User: The target is a DNA-binding protein from Alphaproteobacteria.

Target sequence: MCQIFAGQDPDRYESHTRRLRLNGQSTSIRLENSFWEIIDELAEKEGVSSPVFISTLHSEVLELRGEVPNFTSLLRCACLIHMDQSGAPSAKPVTAFGSERIHL

Starting nanobody, numbered sequentially: EVQLVESGGGVVQPGGSLRLSCVASRIDVRLNAMAWYRQTPGNQRDWLATILSSGRTTYADSVKGRFTVSRDNAKNTVYLQMNSLRPEDTALYYCRDLSYDYWGQGTLVTVSS

Here is the predicted structure of the unmutated complex.
């Protein structure tokens, strides 16, 4: 097993809680420190603070879906989407087609 | 109460150097994104540099290569090393915690001969 996983700095996966106001309500969000860093980076790239970034995203989900269940999980998944796009800039989506074959 | 206290400003000749300090209390700079801004009279605060919790840094084009942001987690302090200073760098310099959106009071830097 690769030591890059087991040997990582424990601070990366330790959690801390930030208190935020989301849609008029005081909300506490607990995330691992690595995810908080990604959120801070996303906010910085948008030119806003992290509380503004998070509250804006919360409002967008509420508008789109009418409710915001599991917002902490949504934040983690948003970080994963960002990391996937940052590592390999997004190309346009490619749908696999089984009908076009050549080569043999 | 969260406080960010900048210091190290002063008067310096063109081409000179200064190091600004931002001492934080009641937050942990290790866990947060910290940034430096500056403001001239009648203008908005301009972003200069950010240091993320991992230690990664980003800079505005106007200061890249001349300014360096760093931190000392044991002292809960963020620094801005400013080199090759120019008269247009004259401004009030602010420290900001981007993770919680806190601002310091500012420290004045004057670059004149």
């Amino acid at each position: 097993m690769c030591q890059i996983f087991a040997g990582q700095d424990p601070d990366r996966y330790e959690s801390h809680t930030r208190r935020l106001r989301l849609n008029g309500q005081s909300t506490s969000i607990r995330l691992e420190n690595s995810f908080w860093e990604i959120i801070d980076e996303l906010a910085e790239k948008e030119g806003v603070s992290s509380p503004v970034f998070i509250s804006t995203l919360h409002s967008e989900v509420l508008e789109l879906r009418g409710e915001v269940p599991n917002f902490t999980s949504l934040l983690r998944c948003a970080c994963l989407i960002h990391m996937d796009q940052s590592g390999a800039p997004s190309a346009k989506p490619v749908t696999a087609f089984g009908s076009e074959r050549i080569h043999l | 109460e969260v406080q960010l206290v900048e210091s190290g400003g002063g008067v310096v000749q063109p081409g000179g150097s200064l190091r600004l300090s931002c001492v934080a209390s009641r937050i942990d700079v290790r866990l947060n994104a910290m940034a430096w801004y500056r403001q001239t009279p009648g203008n908005q605060r301009d972003w200069l540099a950010t240091i993320l919790s991992s230690g990664r840094t980003t800079y505005a084009d106007s200061v890249k290569g001349r300014f360096t942001v760093s931190r000392d987690n044991a002292k809960n302090t963020v620094y801005l090393q400013m080199n090759s200073l120019r008269p247009e760098d004259t401004a009030l310099y602010y420290c900001r915690d981007l993770s919680y959106d806190y601002w310091g009071q500012g420290t004045l830097v004057t670059v004149s001969s």

Advisor: All structures and effects on binding here are computed estimates, untested by experiment.

User: The first step is S54L. The binder's Ser54, in CDR2, hydrogen-bonds to target Glu37 through both side chain and backbone. Does this change compromise recognition of the target?

Advisor: No, predicted recognition is about the same, so the starting design remains the running best. Leu54 keeps the backbone bond and rests against target Asp11, Arg12, Asn33, Ser34 and Glu37. That packing may offset the lost side-chain bond.

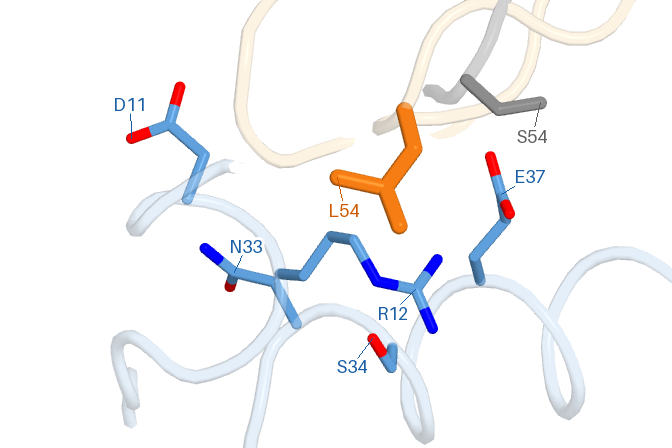
S54L, with the old side chain gray, the new one orange, and target Asp11, Arg12, Asn33, Ser34 and Glu37 blue. These views use one predicted model apiece and draw its polar contacts as dashes; some don't hold up in repeat predictions, and the text doesn't count them.

User: In CDR2, Leu52 lies against target Glu37, Asp40 and Glu41, and the binder's Arg56 forms a salt bridge with Glu41. Does L52I+R56Y favour binding or disfavour it?

Advisor: It strongly disfavours predicted binding and is dropped. No reliable bound arrangement emerges. Removing a positive charge beside this acidic helix could be responsible, though isoleucine's different branching may also matter.

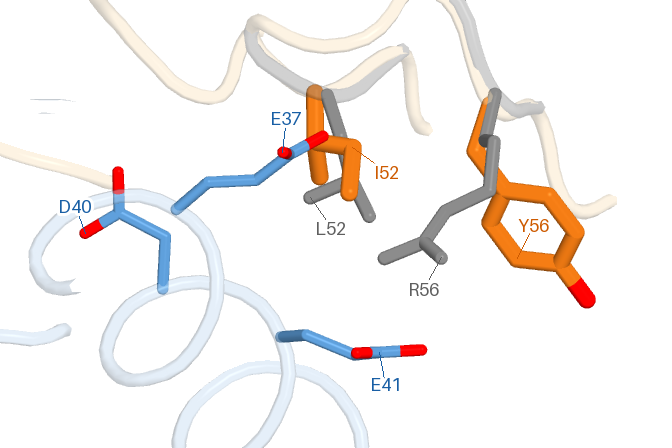
L52I+R56Y laid onto the earlier design's pose, beside target Glu37, Asp40 and Glu41.

User: Arg30 in CDR1 pairs with target Asp11. Leu98 in CDR3 touches target Glu44 and bonds backbone to backbone with Ser50. Does R30K+L98I sacrifice binding strength?

Advisor: No, predicted strength improves, making this the running best. Ile98 keeps both of leucine's contacts, while Lys30 has no lasting partner. Isoleucine may fit better, but the contacts don't explain the gain, and neither change can be credited alone.

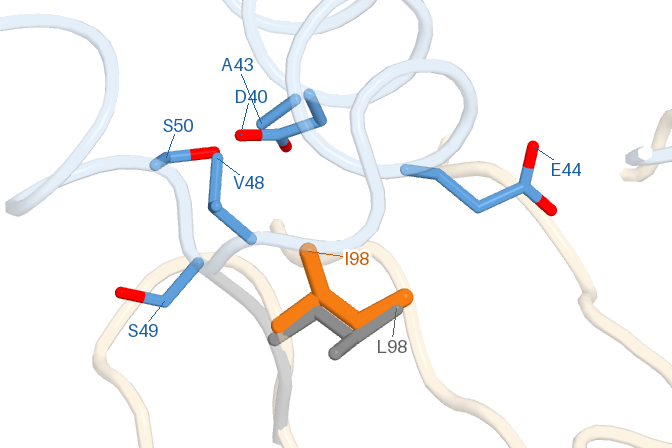
L98I among target Asp40, Ala43, Glu44, Val48, Ser49 and Ser50.

User: Thr58 in CDR2 hydrogen-bonds to target Glu44. Can you tell me whether T58K improves or worsens binding?

Advisor: It improves modelled binding and is carried forward. Lys58 forms salt bridges with target Glu41 and Glu44, and the binder's Ser53 gains a hydrogen bond to target Glu37. A long, positive side chain probably suits these neighbouring carboxylates.

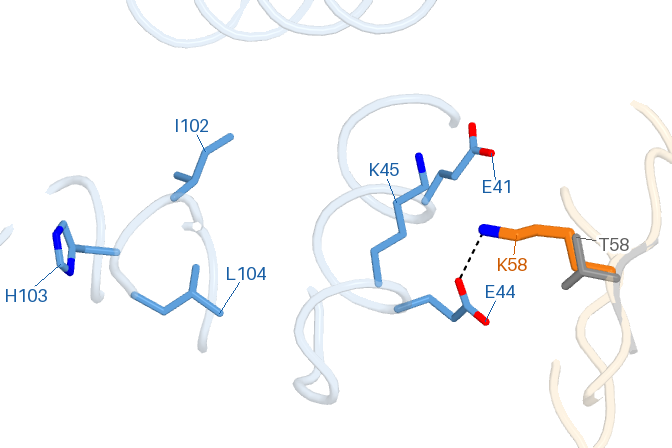
T58K with target residues including Glu41, Glu44 and Lys45.

User: Ala33 in CDR1 sits against target Asp40, and the binder's Leu52 against target Glu37 and Glu41. Is A33S+L52H affinity-enhancing, affinity-reducing or affinity-neutral?

Advisor: It is predicted to be affinity-reducing, so it is not kept. Ser33 adds a hydrogen bond to Asp40 and His52 retains leucine's neighbours. However, binder Trp47 loses contact with target Glu44, and binder Lys58 loses its bridge to Glu41. Those losses may outweigh the new bond.

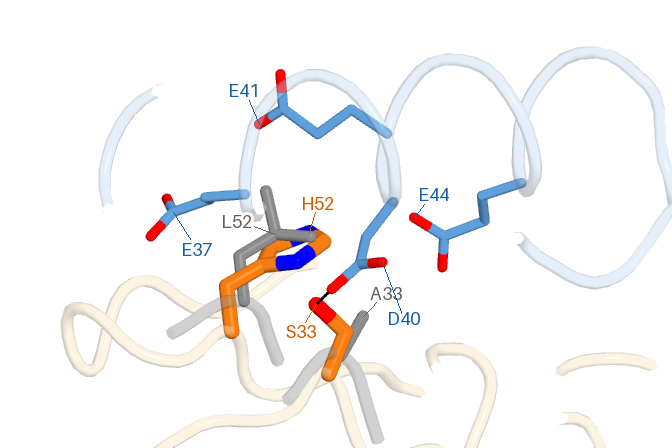
A33S+L52H beside target Glu37, Asp40, Glu41 and Glu44.

User: Ser53 in CDR2 hydrogen-bonds to target Glu37, and Ser99 in CDR3 to target Arg18 and Asp40. What would you anticipate from S53H+S99I?

Advisor: A steep decline in predicted binding, so the running best stands. The variant has no dependable placement on the target. Both small hydroxyl side chains give way to bulkier groups, suggesting lost hydrogen bonds, crowding or both.

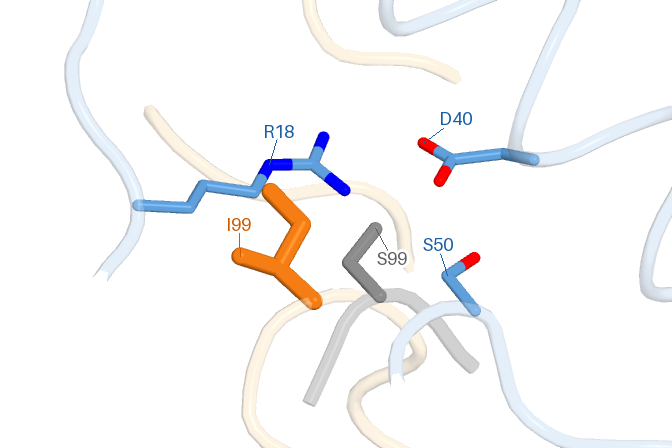
S99I with target Arg18, Asp40 and Ser50.

User: Leu31 in CDR1 leans on target His16, while the binder's Ser99 bonds to target Arg18 and Asp40. Does L31H+S99E compromise recognition?

Advisor: Yes, predicted recognition is severely compromised, and the pair is discarded. No convincing complex emerges. Glutamate could in principle pair with Arg18, but it may be too long here and repel Asp40. The part played by His31 is unresolved.

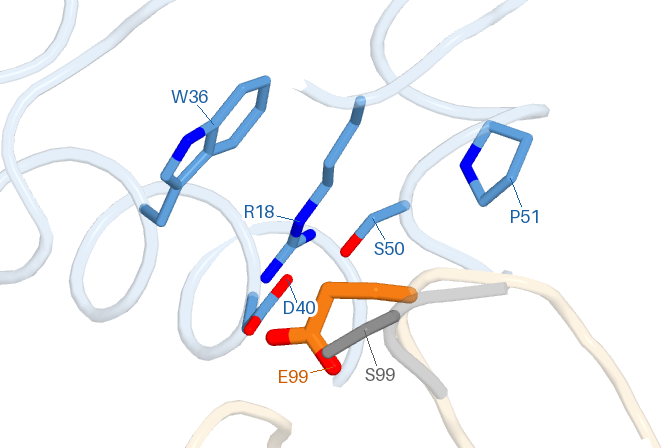
S99E laid onto the earlier design's pose, near target Arg18, Trp36, Asp40, Ser50 and Pro51.

User: The binder's Leu31 touches target His16, and its Lys58 bridges target Glu41 and Glu44. Does L31W+K58Y favour binding or disfavour it?

Advisor: It heavily disfavours modelled binding and is set aside. Trp31 spreads across target Asp11, His16 and Asn33, while Tyr58 hydrogen-bonds to target Glu41 and touches Glu44 and Val94. Lysine's salt bridges vanish, and binder Ser53 and Arg56 lose their links to target Glu37. Aromatic packing seems a poor substitute for that polar network.

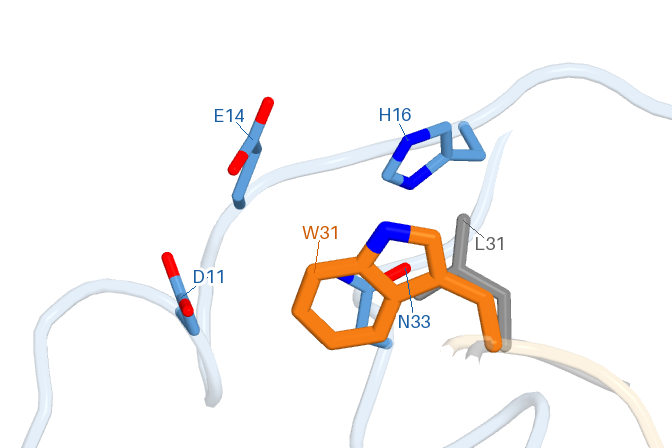
L31W, with the old binder laid onto the new pose, near target Asp11, Glu14, His16 and Asn33.

User: The binder's Lys30 has no stable partner, while its Lys58 pairs with target Glu41 and Glu44. Does K30R+K58R sacrifice binding strength?

Advisor: No, computed strength improves, and this becomes the running best. Arg30 restores the original salt bridge to target Asp11. Arg58 bridges Glu44 and lies against target Glu41 and Lys45, despite the latter's like charge. Arginine's reach and broad charged tip may help at either position.

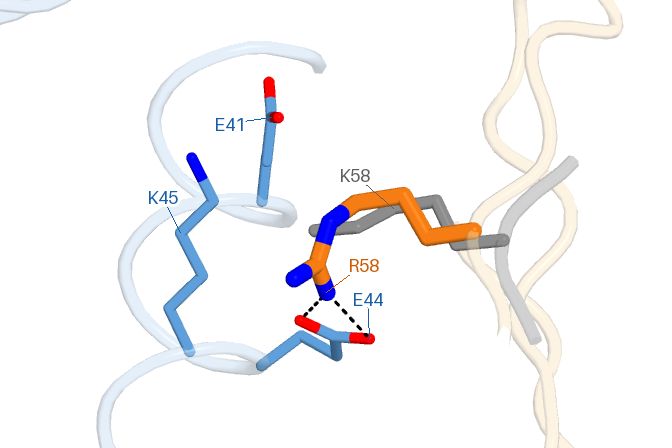
K58R beside target Glu41, Glu44 and Lys45.

User: In CDR2, Thr50 touches and hydrogen-bonds to target Glu44, and Arg56 bridges target Glu37 and Glu41. Does T50D+R56H improve or worsen binding?

Advisor: It greatly worsens predicted binding and is not retained. Asp50 puts a negative charge beside Glu44, His56 makes no persistent contact, and binder Ser53 loses its bond to Glu37. The likely cause is added repulsion together with lost attraction along the acidic helix.

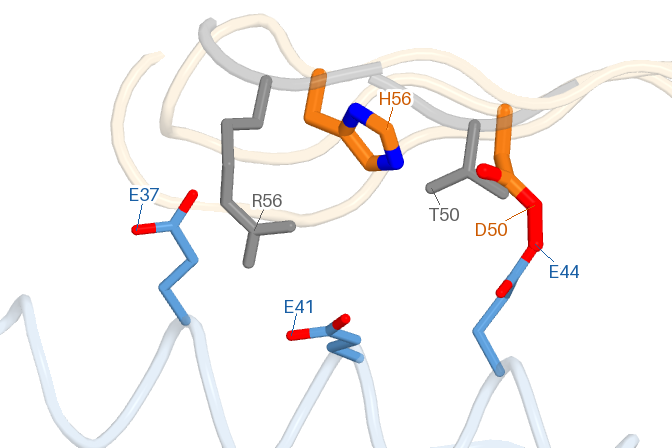
T50D+R56H facing target Glu37, Glu41 and Glu44.

User: The binder's Leu31 now only grazes target Arg18, Asn33 and Asp40, while its Leu52 rests on target Glu37 and Glu41. How would you categorise the effect of L31Y+L52F on affinity?

Advisor: It is predicted to be affinity-neutral, leaving the running best unchanged. Tyr31 reaches target His16, and Phe52 adds Asp40 to leucine's contacts. There appears to be room for these rings, without a clear benefit.

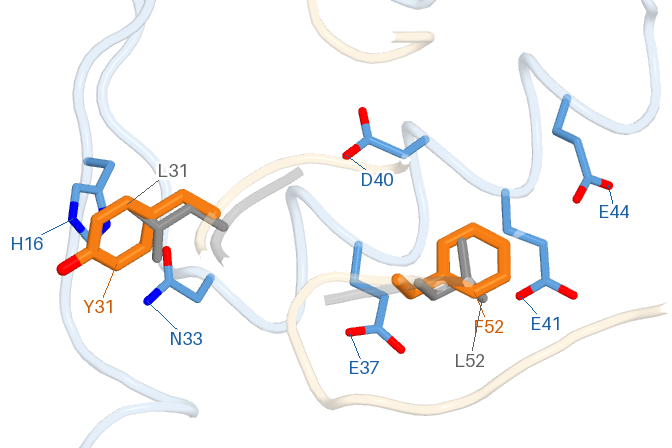
L31Y+L52F with target His16, Asn33, Glu37, Asp40, Glu41 and Glu44.

User: The binder's Ser53 bonds to target Glu37, and Asp101 in CDR3 touches and hydrogen-bonds to target Ser49. What outcome would you expect from S53V+D101S?

Advisor: A large decline in modelled binding, so neither change stays. Val53 merely brushes target Asn33, Glu37 and Asp40, and Ser101 hardly reaches Ser49. Losing the hydrogen bonds probably costs more than binder Arg58 recovers by bridging target Glu41.

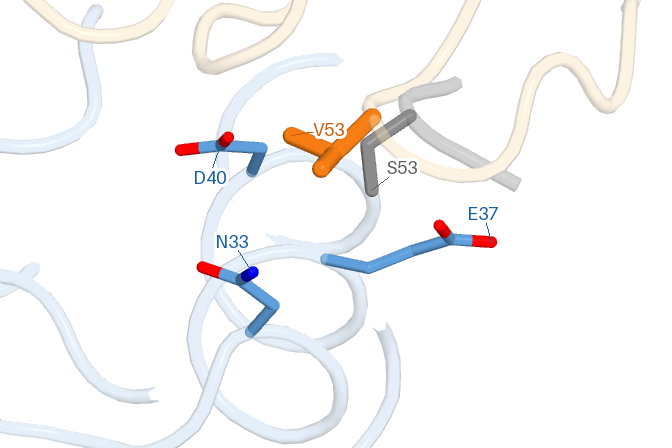
S53V near target Asn33, Glu37 and Asp40.

User: Asn32 in CDR1 skims target Arg18 and Asp40. The binder's Ile98 nestles against target Glu44 and Ser49 and shares a backbone bond with Ser50. Does N32H+I98Q compromise recognition?

Advisor: Yes, predicted recognition suffers badly, and the pair is dropped. His32 remains peripheral. Gln98 keeps the Glu44 and Ser50 contacts and bonds to Asp40's backbone, but binder Asp101 loses its bond to Ser49. Position 98 may prefer a nonpolar side chain, though His32 could contribute.

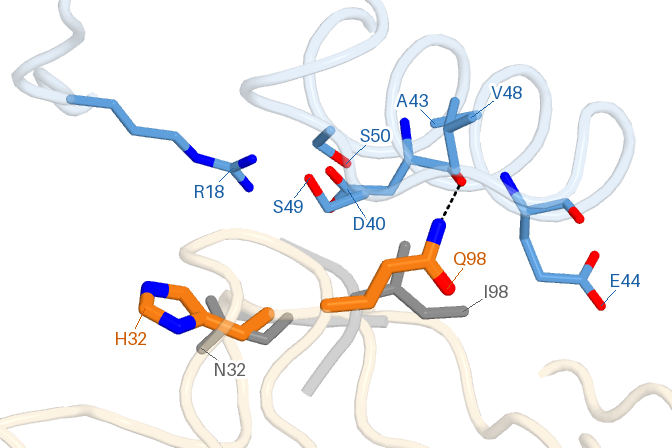
N32H+I98Q with target residues including Arg18, Asp40, Glu44, Ser49 and Ser50.

User: I98K alone replaces that same isoleucine beside target Glu44, Ser49 and Ser50. Does it favour binding or disfavour it?

Advisor: It sharply disfavours computed binding, so Ile98 stays. Lys98 keeps the backbone bond and forms a salt bridge with Glu44, but the binder's framework Trp47 loses its hydrogen bond and packing there. The new charge pair apparently cannot repay the disturbed packing and the cost of taking lysine out of water.

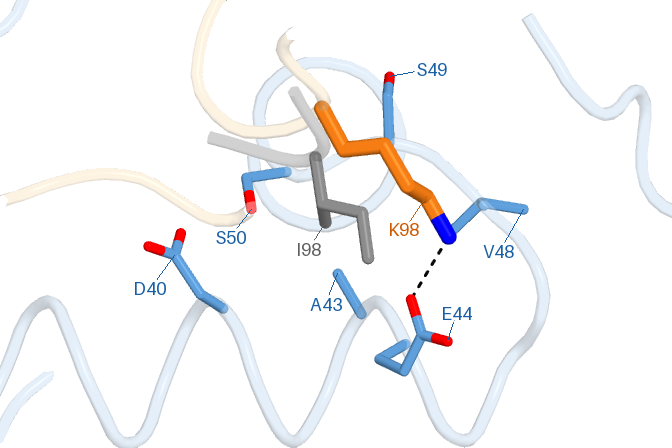
I98K among target Asp40, Ala43, Glu44, Val48, Ser49 and Ser50.

User: The binder's Ser99 hydrogen-bonds to target Arg18 and Asp40. Does S99I by itself sacrifice binding strength?

Advisor: Yes, much of the predicted strength is lost, and Ser99 is kept. No trustworthy pose emerges, so this change would suffice to explain the S53H+S99I result. The site probably needs a small hydroxyl group that can both accept and donate hydrogen bonds.

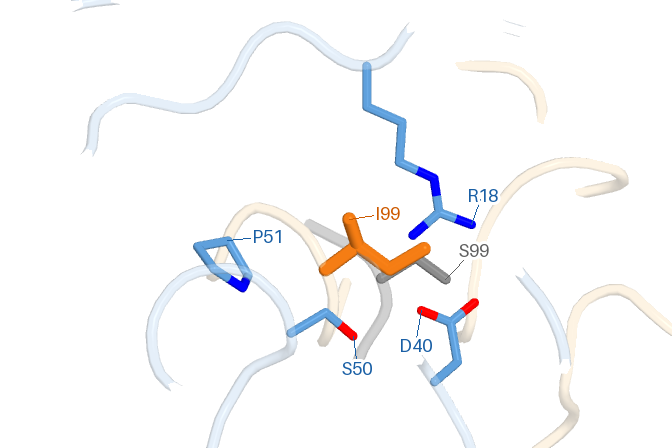
S99I beside target Arg18, Asp40, Ser50 and Pro51.

User: The binder's Thr50 touches and bonds to target Glu44, and Tyr100 in CDR3 lies against target Arg18. Can you tell me whether T50K+Y100R improves or worsens binding?

Advisor: It worsens predicted binding drastically and is discarded. The binding geometry is too uncertain to assign contacts. Arg100 may repel Arg18, and Lys50 may be too long for threonine's space despite its complementary charge.

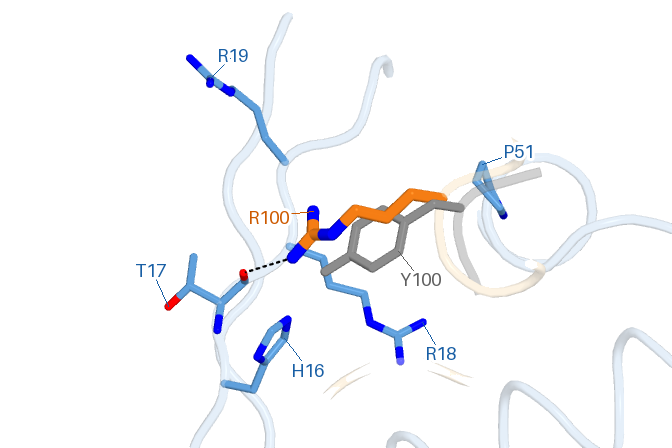
Y100R near target His16, Thr17, Arg18, Arg19 and Pro51.

User: Which design is best overall, and what does this target want from a binder?

Advisor: The best carries T58R+L98I relative to the start: EVQLVESGGGVVQPGGSLRLSCVASRIDVRLNAMAWYRQTPGNQRDWLATILSSGRTRYADSVKGRFTVSRDNAKNTVYLQMNSLRPEDTALYYCRDISYDYWGQGTLVTVSS

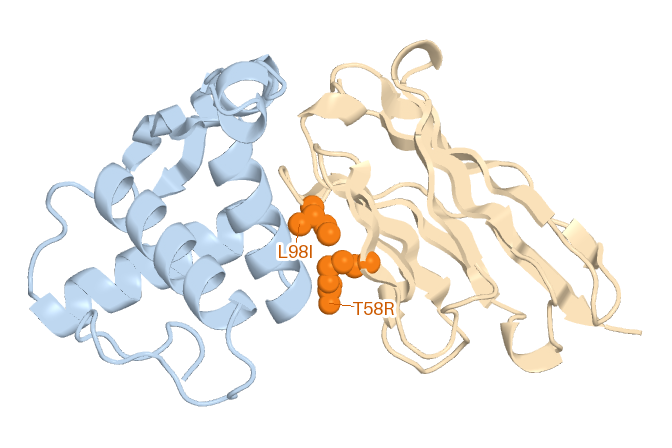
The whole final complex, with the target pale blue, the binder pale orange and the side chains that differ from the start as orange spheres.

Its predicted binding is far better than the starting design's, with a confidently modelled interface.

The predictions favour positive side chains at binder positions 56 and 58, facing target Glu37, Glu41 and Glu44, supported by hydrogen bonds from binder Trp47, Thr50 and Ser53. In CDR3 they favour nonpolar Ile98 with its backbone bonded to target Ser50, small Ser99 between target Arg18 and Asp40, Tyr100 against that arginine, and Asp101 bonded to target Ser49. Binder Arg30 adds a salt bridge to target Asp11. The evidence is clearest at 58, 98 and 99, where single changes isolate the effect.

They argue against bulk at binder position 99, lysine or possibly glutamine at 98, like charges facing each other, and removing positive charge from CDR2. Extra packing at 31, 52 and 54 brings no clear predicted gain, so preserving the existing network appears to matter more than adding contacts.